Client: The target is the DNA gyrase inhibitor GyrI from Paraburkholderia. Its site mixes aromatic and aliphatic side chains with charged residues and backbone groups. How can a minibinder cover the greasy surface while satisfying the polar parts?

Target sequence: MSNLGDHIETRTIQTMLAHTDAAAAYTKRFEAVLAYIDANLEGDLSVDALSRIANFSMFHFHRQFVAYVDVPVARYVQLMRLRRAGRRLAPQASCPVLDAALEHCGSLGLVNESARKFIDWRIQSGQSPVASSRTFGIPHGNPDTVPADEFRFDICGEIDEPVAPNLYGVRELVMPGGRCAVVRHTGLTDHIGETMYPVYRDWLPSSGEELRDHPLFFHYLSVYPETPLDQWQTDIYIPLV

Starting binder: LEELLDEAEEFFENRKNDPDSKEKLHEFLLEAAEEYVDSDDIEDFKQVLIYVQIQNFYRFFFSRSSRR

Here is the predicted structure of the unmutated complex.
Amino acid sequence: MSNLGDHIETRTIQTMLAHTDAAAAYTKRFEAVLAYIDANLEGDLSVDALSRIANFSMFHFHRQFVAYVDVPVARYVQLMRLRRAGRRLAPQASCPVLDAALEHCGSLGLVNESARKFIDWRIQSGQSPVASSRTFGIPHGNPDTVPADEFRFDICGEIDEPVAPNLYGVRELVMPGGRCAVVRHTGLTDHIGETMYPVYRDWLPSSGEELRDHPLFFHYLSVYPETPLDQWQTDIYIPLV
Amino acid sequence: LEELLDEAEEFFENRKNDPDSKEKLHEFLLEAAEEYVDSDDIEDFKQVLIYVQIQNFYRFFFSRSSRR
């Protein structure tokens, strides 16, 4: 069960070696690309950078990569990063975290209001100062199967004291401690599924781990404004038994 | 802080119709940061960063789901 990257790489190389000498040069170009990806998983692995290494145009590179590897280059890089993280990924025991949480349910138009309410509460109460308190997000359920008007999301901020009575709708919530798999997403969260789903689809079945009955949660790491948006970080916590 | 949140929201309202929206959002954040980088109000700016991250996630999810 197995190493998708190893299987794809091995099968592809064997297939290409069965071809003519013209195919041997083609194979060597892609072997160099795959070796570069493996050696530079945390670096610039854009299609632009990789196509220059392969000495192809960007458009030609993308199509040929899919033909050679059987997955798009972005997917391959994510799988290799997750595989590398999985080799180093040790489930972590964490302490329970007491949070102030504002639940948002429903449409996109109302999430602005909920987020602003939470920020207003944070400022007025002082119970979860951004400088010293972590911020979490808890998606409840799968957005691909849950109707949009029923999807729930908790906006959370770490607290040291129980939430004071308030009219913002902020309540206390305890995120239980225990073992979690932790995976870092780099970039804006609109692509966080590209980091999150391979953990469930590829890592979890081969890991020997079992999911706890608690939603995954995001830890939004603060970044400085000068940090490019594609370098922002979000940690994904996946509770394990 | 409210003015910054209003401006950030505009980028998300226009995301579907503007392929350059990520670059414009980045430029907006850099300009806003110049006002706050050396002040006690940097905490307000961190709130904007959190808001952007929550909005980006939530809008992307529902935008995908509502296509059906």
């Amino acid at each position: 069960m197995s190493n998708l990257g190893d299987h794809i790489e091995t099968r592809t190389i064997q297939t290409m070696l069965a071809h003519t000498d013209a195919a041997a040069a083609y194979t060597k170009r892609f072997e160099a690309v795959l070796a570069y990806i493996d050696a530079n998983l945390e670096g610039d692995l854009s299609v632009d950078a990789l196509s220059r290494i392969a000495n192809f145009s960007m458009f030609h590179f993308h199509r040929q990569f899919v033909a050679y590897v059987d997955v798009p280059v972005a997917r391959y890089v994510q799988l290799m990063r997750l595989r590398r993280a999985g080799r180093r990924l040790a489930p972590q025991a964490s302490c329970p975290v007491l949070d102030a949480a504002l639940e948002h349910c429903g449409s996109l138009g109302l999430v602005n209001e909920s987020a602003r309410k939470f920020i207003d509460w944070r400022i007025q109460s002082g119970q979860s100062p951004v400088a010293s308190s972590r911020t979490f997000g808890i998606p409840h359920g799968n957005p691909d199967t849950v109707p949009a008007d029923e999807f729930r999301f908790d906006i959370c901020g770490e607290i040291d004291e129980p939430v004071a009575p308030n009219l913002y709708g902020v309540r206390e919530l305890v995120m239980p401690g225990g073992r979690c798999a932790v995976v870092r997403h780099t970039g804006l969260t609109d692509h966080i599924g590209e980091t999150m789903y391979p953990v469930y689809r590829d890592w979890l079945p081969s890991s020997g781990e079992e999911l706890r009955d608690h939603p995954l949660f995001f830890h939004y790491l603060s970044v400085y404004p000068e940090t490019p948006l594609d370098q922002w970080q979000t940690d994904i916590y996946i509770p394990l038994v | 802080l409210e003015e910054l949140l209003d401006e950030a929201e505009e980028f998300f309202e226009n995301r579907k119709n503007d392929p350059d929206s990520k670059e414009k959002l980045h430029e907006f954040l850099l300009e806003a940061a110049e006002e706050y980088v050396d002040s006690d109000d940097i905490e307000d700016f961190k709130q904007v960063l959190i808001y952007v991250q929550i909005q980006n996630f939530y809008r992307f999810f529902f935008s995908r789901s509502s296509r059906r």

Consultant: The starting design lays its third helix along the hydrophobic surface, while acids on its first helix pair with the target's Arg116. All structures and outcomes here are computed, not measured. Each round modifies the parent, meaning the best binder so far.

Client: Round one brings Ile50Phe, Asn56Gln and Arg59His. What happens?

Consultant: They are predicted to be tolerated, without gain, so the parent stays. Phe50 reaches beyond the target's Thr135 to Phe118, Ile119 and Ile155, but the pose shifts and contacts elsewhere disappear, perhaps cancelling the benefit.

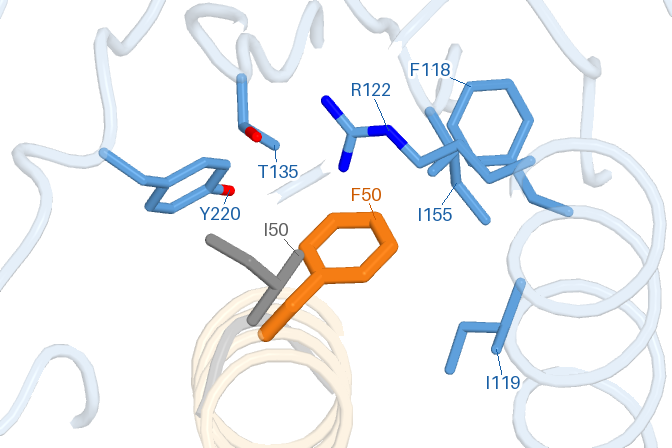
Ile50Phe near the target's Phe118, Ile119, Thr135 and Ile155, with the old side chain gray, the new one orange and target residues blue. In every panel, a dashed line is a polar contact in that particular model; the text follows the consensus of the predictions, so the two can differ.

Client: What about Phe60Gly alone?

Consultant: It is expected to enhance affinity and is carried forward. The ring on the third helix lay against the target's Asp190, which glycine hardly reaches. Removing a greasy group from beside a carboxylate may help, as may the new contact between binder Phe61 and target Asp144.

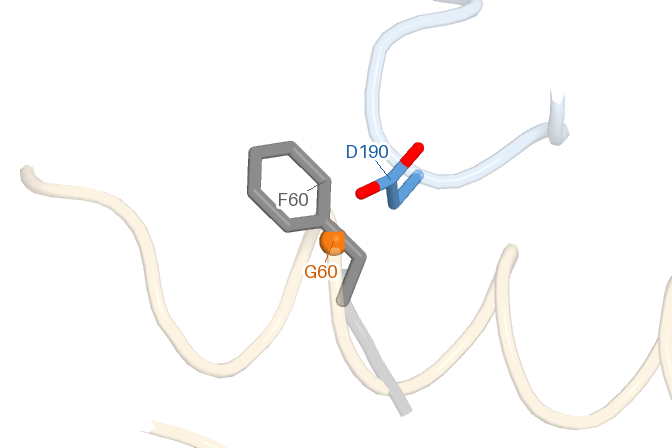
Phe60Gly beside the target's Asp190.

Client: And Asn56Ser with Phe61Met?

Consultant: Computed binding holds level, and neither is kept. Ser56 rests on the target's Leu188 as asparagine did. Met61 retains the target's Pro143 but gives up Ile192, Met196 and their neighbours, suggesting that this wider coverage is dispensable.

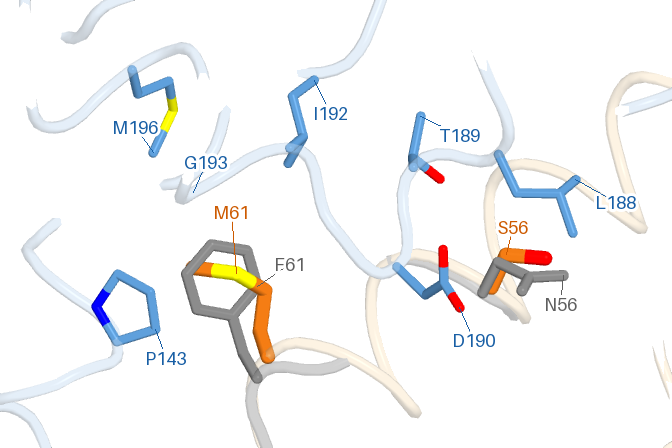
Phe61Met and Asn56Ser near the target's Pro143, Leu188 and Ile192.

Client: Round four combines His26Gln, Lys46Leu and Tyr58Phe.

Consultant: This comes out ahead in the prediction and becomes the parent. Gln26, on the second helix, adds a hydrogen bond to the target's Leu229 backbone. Leu46 offers a nonpolar side chain to the target's Val130, Ala131 and Pro225. Phe58 stays among the target's His104, Val111, Phe151 and Phe153, with no hydroxyl to satisfy. Any of them could be responsible.

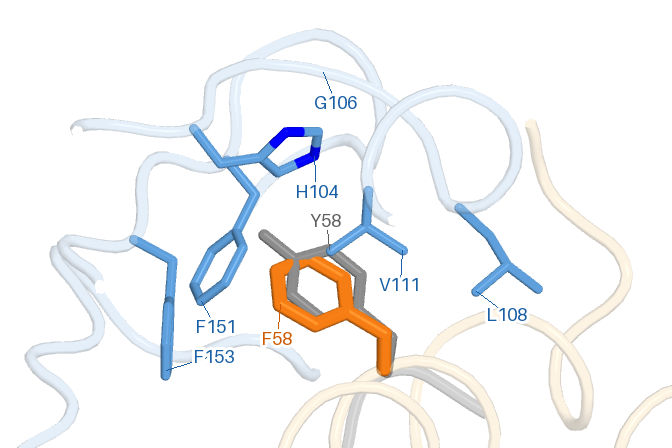
Tyr58Phe among the target's His104, Val111, Phe151 and Phe153.

Client: How do Leu5Ile, Glu43Ala and Phe58Leu fare?

Consultant: They are predicted to impair binding severely and are dropped. Ile5 loses its packing on the target's Arg116, Ala43 cannot make glutamate's hydrogen bonds to the target's Val130 and Ala131 backbone, and Leu58 no longer reaches the target's His104 or Phe151. Separate regions suffer together, so the cause is unresolved.

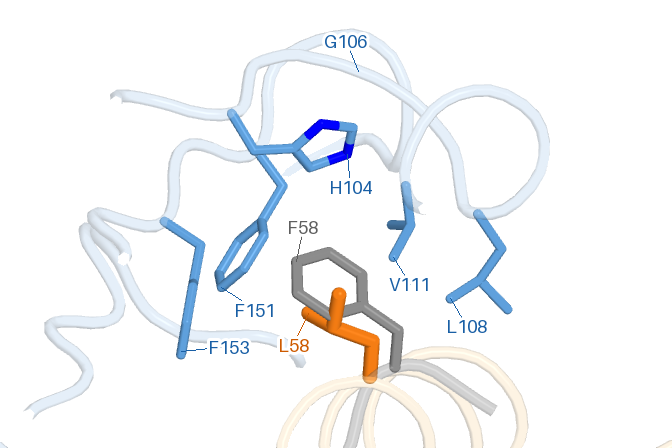
Phe58Leu with the target's His104, Val111, Phe151 and Phe153.

Client: Next, Gln55Leu with Asn56Ser?

Consultant: Computed binding goes up, and both enter the parent. Leu55 lies against the target's Asn112, which glutamine only grazed, and the small Ser56 hydrogen bonds to the target's backbone at Thr189 and Asp190. Serine brought no gain alongside Phe61Met, so leucine or the pairing may matter.

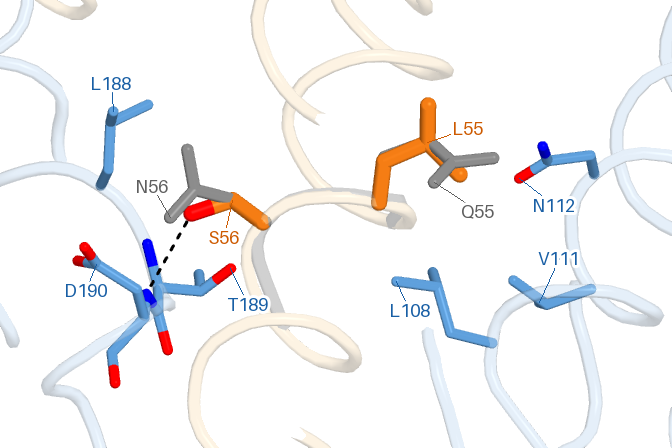
Asn56Ser and Gln55Leu near the target's Asn112, Thr189 and Asp190.

Client: What of Gln47Glu, Phe57Asn and Phe58Val?

Consultant: Predicted affinity is about unchanged, leaving the parent in place. Glu47 still meets the target's Ile119, Ile123 and Val130. Asn57 trades much of the ring's packing for a hydrogen bond to the target's Tyr220, while keeping its backbone bond to Thr189. Val58 still touches the target's Phe151 and Phe153. Apparently neither ring is indispensable in this combination.

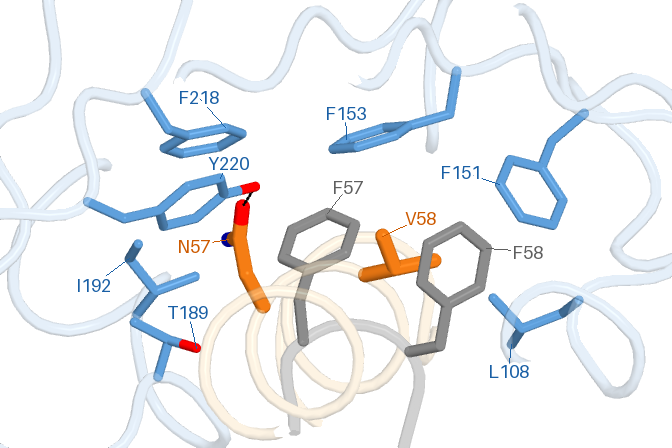
Phe57Asn and Phe58Val near the target's Phe151, Phe153, Thr189 and Tyr220.

Client: Round eight has Leu30Phe, Leu46Gln and Phe61Val.

Consultant: The set is predicted to be neutral and is not adopted. Phe30 extends along the target's loop from Glu226 to Pro228, Gln46 hydrogen bonds to the target's Val223 backbone, and Val61 keeps only the target's Pro143. Gains and losses may balance.

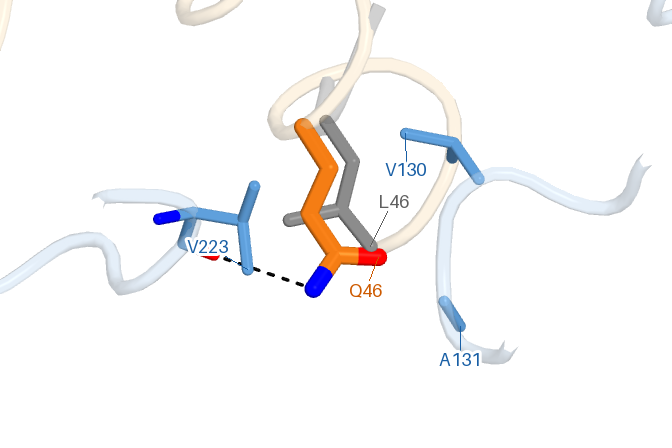
Leu46Gln near the target's Val130, Ala131 and Val223.

Client: And Leu29Ala, Leu49Thr and Phe62Asn?

Consultant: They are expected to reduce affinity, so the parent stands. Ala29 and Thr49 still touch the target's Trp232, but offer its broad ring less hydrocarbon. Asn62, just past the third helix, leaves the target's Pro143, Ala148 and Phe151 for Leu108. Thinner hydrophobic packing in either region is a plausible cause.

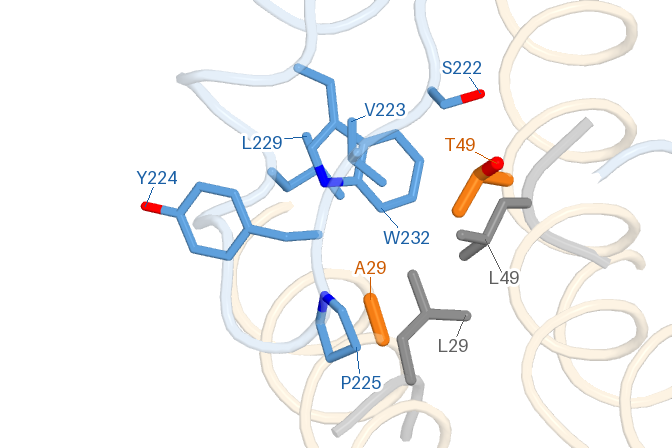
Leu49Thr and Leu29Ala around the target's Val223 and Trp232.

Client: What do Asp6Gln, Asp44Asn and Tyr51Asp do?

Consultant: They come out behind in the prediction and are discarded. Gln6 loses the salt bridge to the target's Arg116. Asp51 keeps the target's Ala115 but loses tyrosine's packing on Ile119 and hydrogen bond to Arg116. Asn44 settles against the target's Ile123. Binder Glu9 also loses its salt bridge, so I suspect the disrupted network around that arginine.

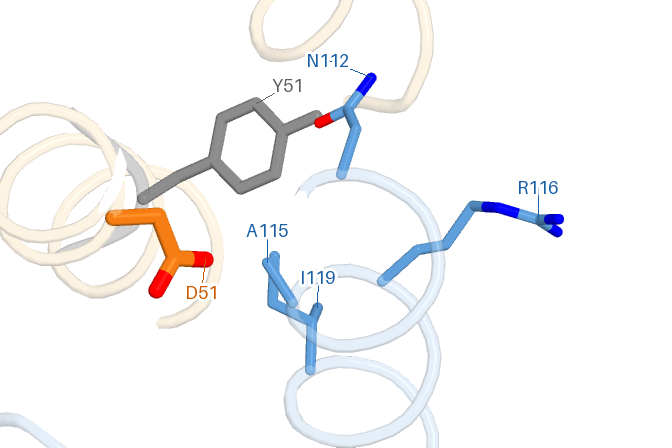
Tyr51Asp beside the target's Ala115, Arg116 and Ile119.

Client: Round eleven pairs Glu9Asp with Arg59Tyr.

Consultant: The pair is predicted to be advantageous and makes the new parent. The shorter Asp9 preserves the hydrogen bond to the target's Asn112 and the salt bridge to Arg116. Tyr59 lies on the target's Leu108 as arginine did. A ring may suit leucine better, but the contacts don't explain the gain.

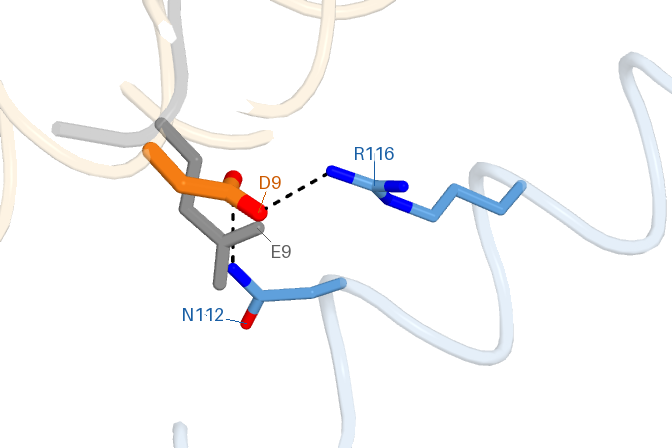
Glu9Asp with the target's Asn112 and Arg116.

Client: How about Phe61Ala and Ser65Arg?

Consultant: Computed binding barely moves, and the parent is retained. Ala61 keeps only the target's Pro143. In the binder's tail, where serine had no stable partner, Arg65 hydrogen bonds to that proline's backbone and touches the target's Asp144, possibly compensating.

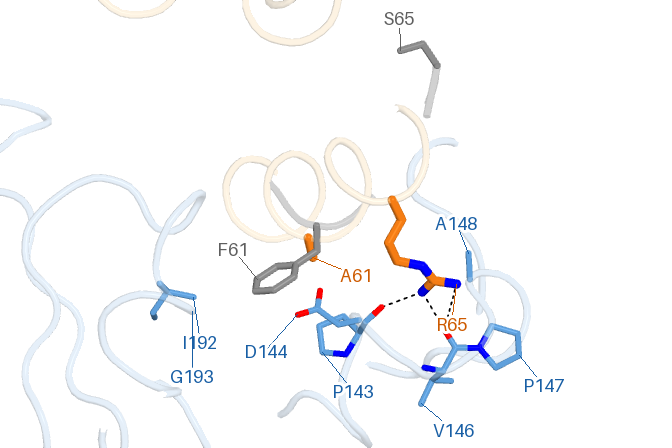
Phe61Ala and Ser65Arg near the target's Pro143, Asp144 and Ile192.

Client: And Lys22Arg with Leu46Arg?

Consultant: Both together are predicted to be tolerated, with no advantage, so they are left out. Arg22 preserves lysine's salt bridge to the target's Asp190. Arg46 still lies along the target's Val130 and Ala131 and adds a hydrogen bond to the Val223 backbone. Its long hydrocarbon stem probably stands in for leucine.

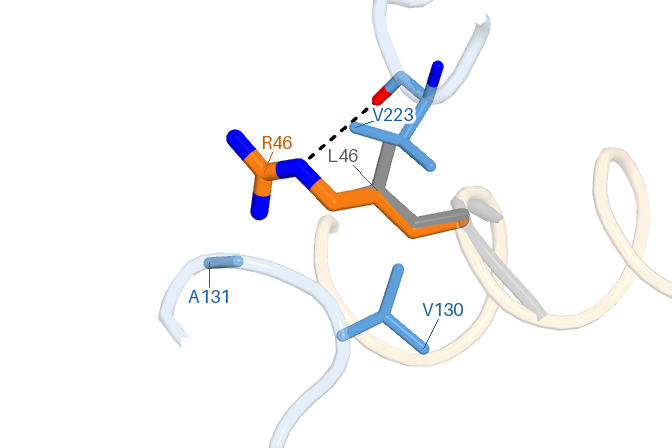
Leu46Arg near the target's Val130, Ala131 and Val223.

Client: What does Arg64Lys do?

Consultant: It ties with the parent in the prediction and is not kept. Neither side chain at this tail position has a lasting contact with the target, and the charge is the same.

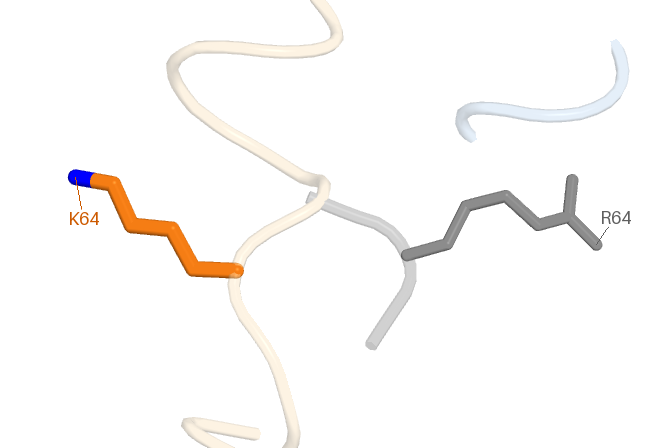
Arg64Lys, with the old binder laid onto the new pose and no target residue near enough to draw.

Client: And Gln47Leu with Phe62Glu?

Consultant: They are predicted to be highly damaging and are rejected. No reliable pose emerges, so the new contacts are unknown. Gln47 lay against the target's Ile119, Arg122, Ile123 and Val130, and Phe62 against its Pro143, Ala148 and Phe151. A charge may be unwelcome in that nonpolar patch, consistent with the Phe62Asn round, but neither substitution is tested alone.

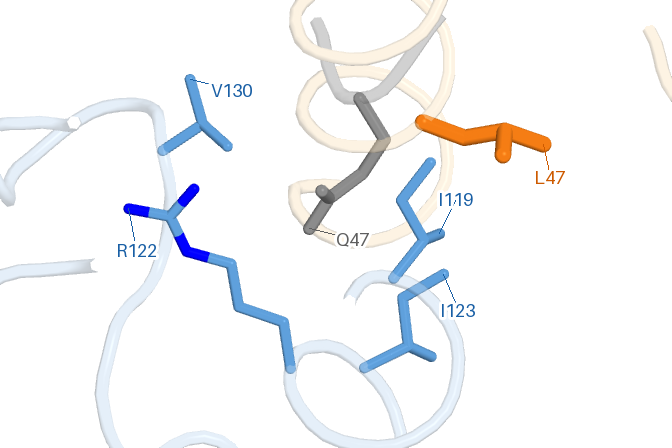
Gln47Leu, with the variant laid onto the parent's pose near the target's Ile119, Arg122, Ile123 and Val130.

Client: Which design is best overall?

Consultant: The one from round eleven, carrying Glu9Asp, His26Gln, Lys46Leu, Gln55Leu, Asn56Ser, Tyr58Phe, Arg59Tyr and Phe60Gly. Its predicted binding is far better than the starting design's, and its modelled interface is confident.

Final binder: LEELLDEADEFFENRKNDPDSKEKLQEFLLEAAEEYVDSDDIEDFLQVLIYVQILSFFYGFFSRSSRR

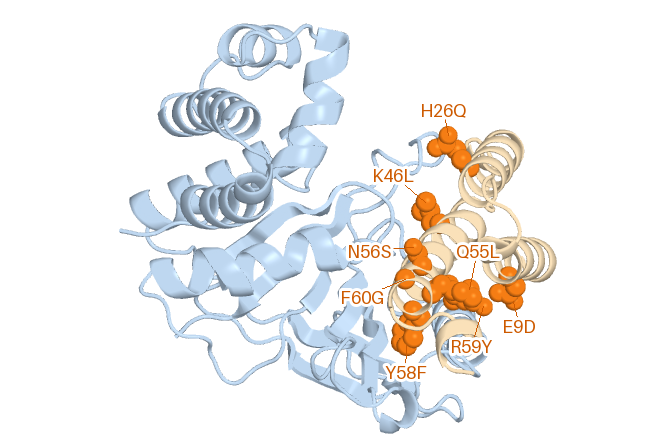
The whole final complex, with the target pale blue, the binder pale orange and side chains that differ from the start as orange spheres.

Client: So what does this target want from a binder?

Consultant: The predictions favor hydrophobic packing flanked by polar anchors. On the binder, that means leucines at 29 and 49 against the target's Trp232, and Phe62 against its Pro143 and Phe151. Phenylalanines at 57 and 58 cover the target's Phe153, although asparagine and valine there are tolerated together. Binder Asp6, Asp9 and Tyr51 hold the target's Arg116, a base at 22 pairs with its Asp190, and Gln26, Glu43 and Ser56 hydrogen bond to its backbone. Binder Leu55 and Tyr59 belong to favored combinations, while positions 46 and 61 accept varied side chains.

The predictions argue against a bulky ring at binder position 60, polar replacements at 62, stripping Arg116 of its partners, and trimming the packing on Trp232 or the hydrogen bonding from Glu43. Only the first of those warnings rests on an isolated substitution.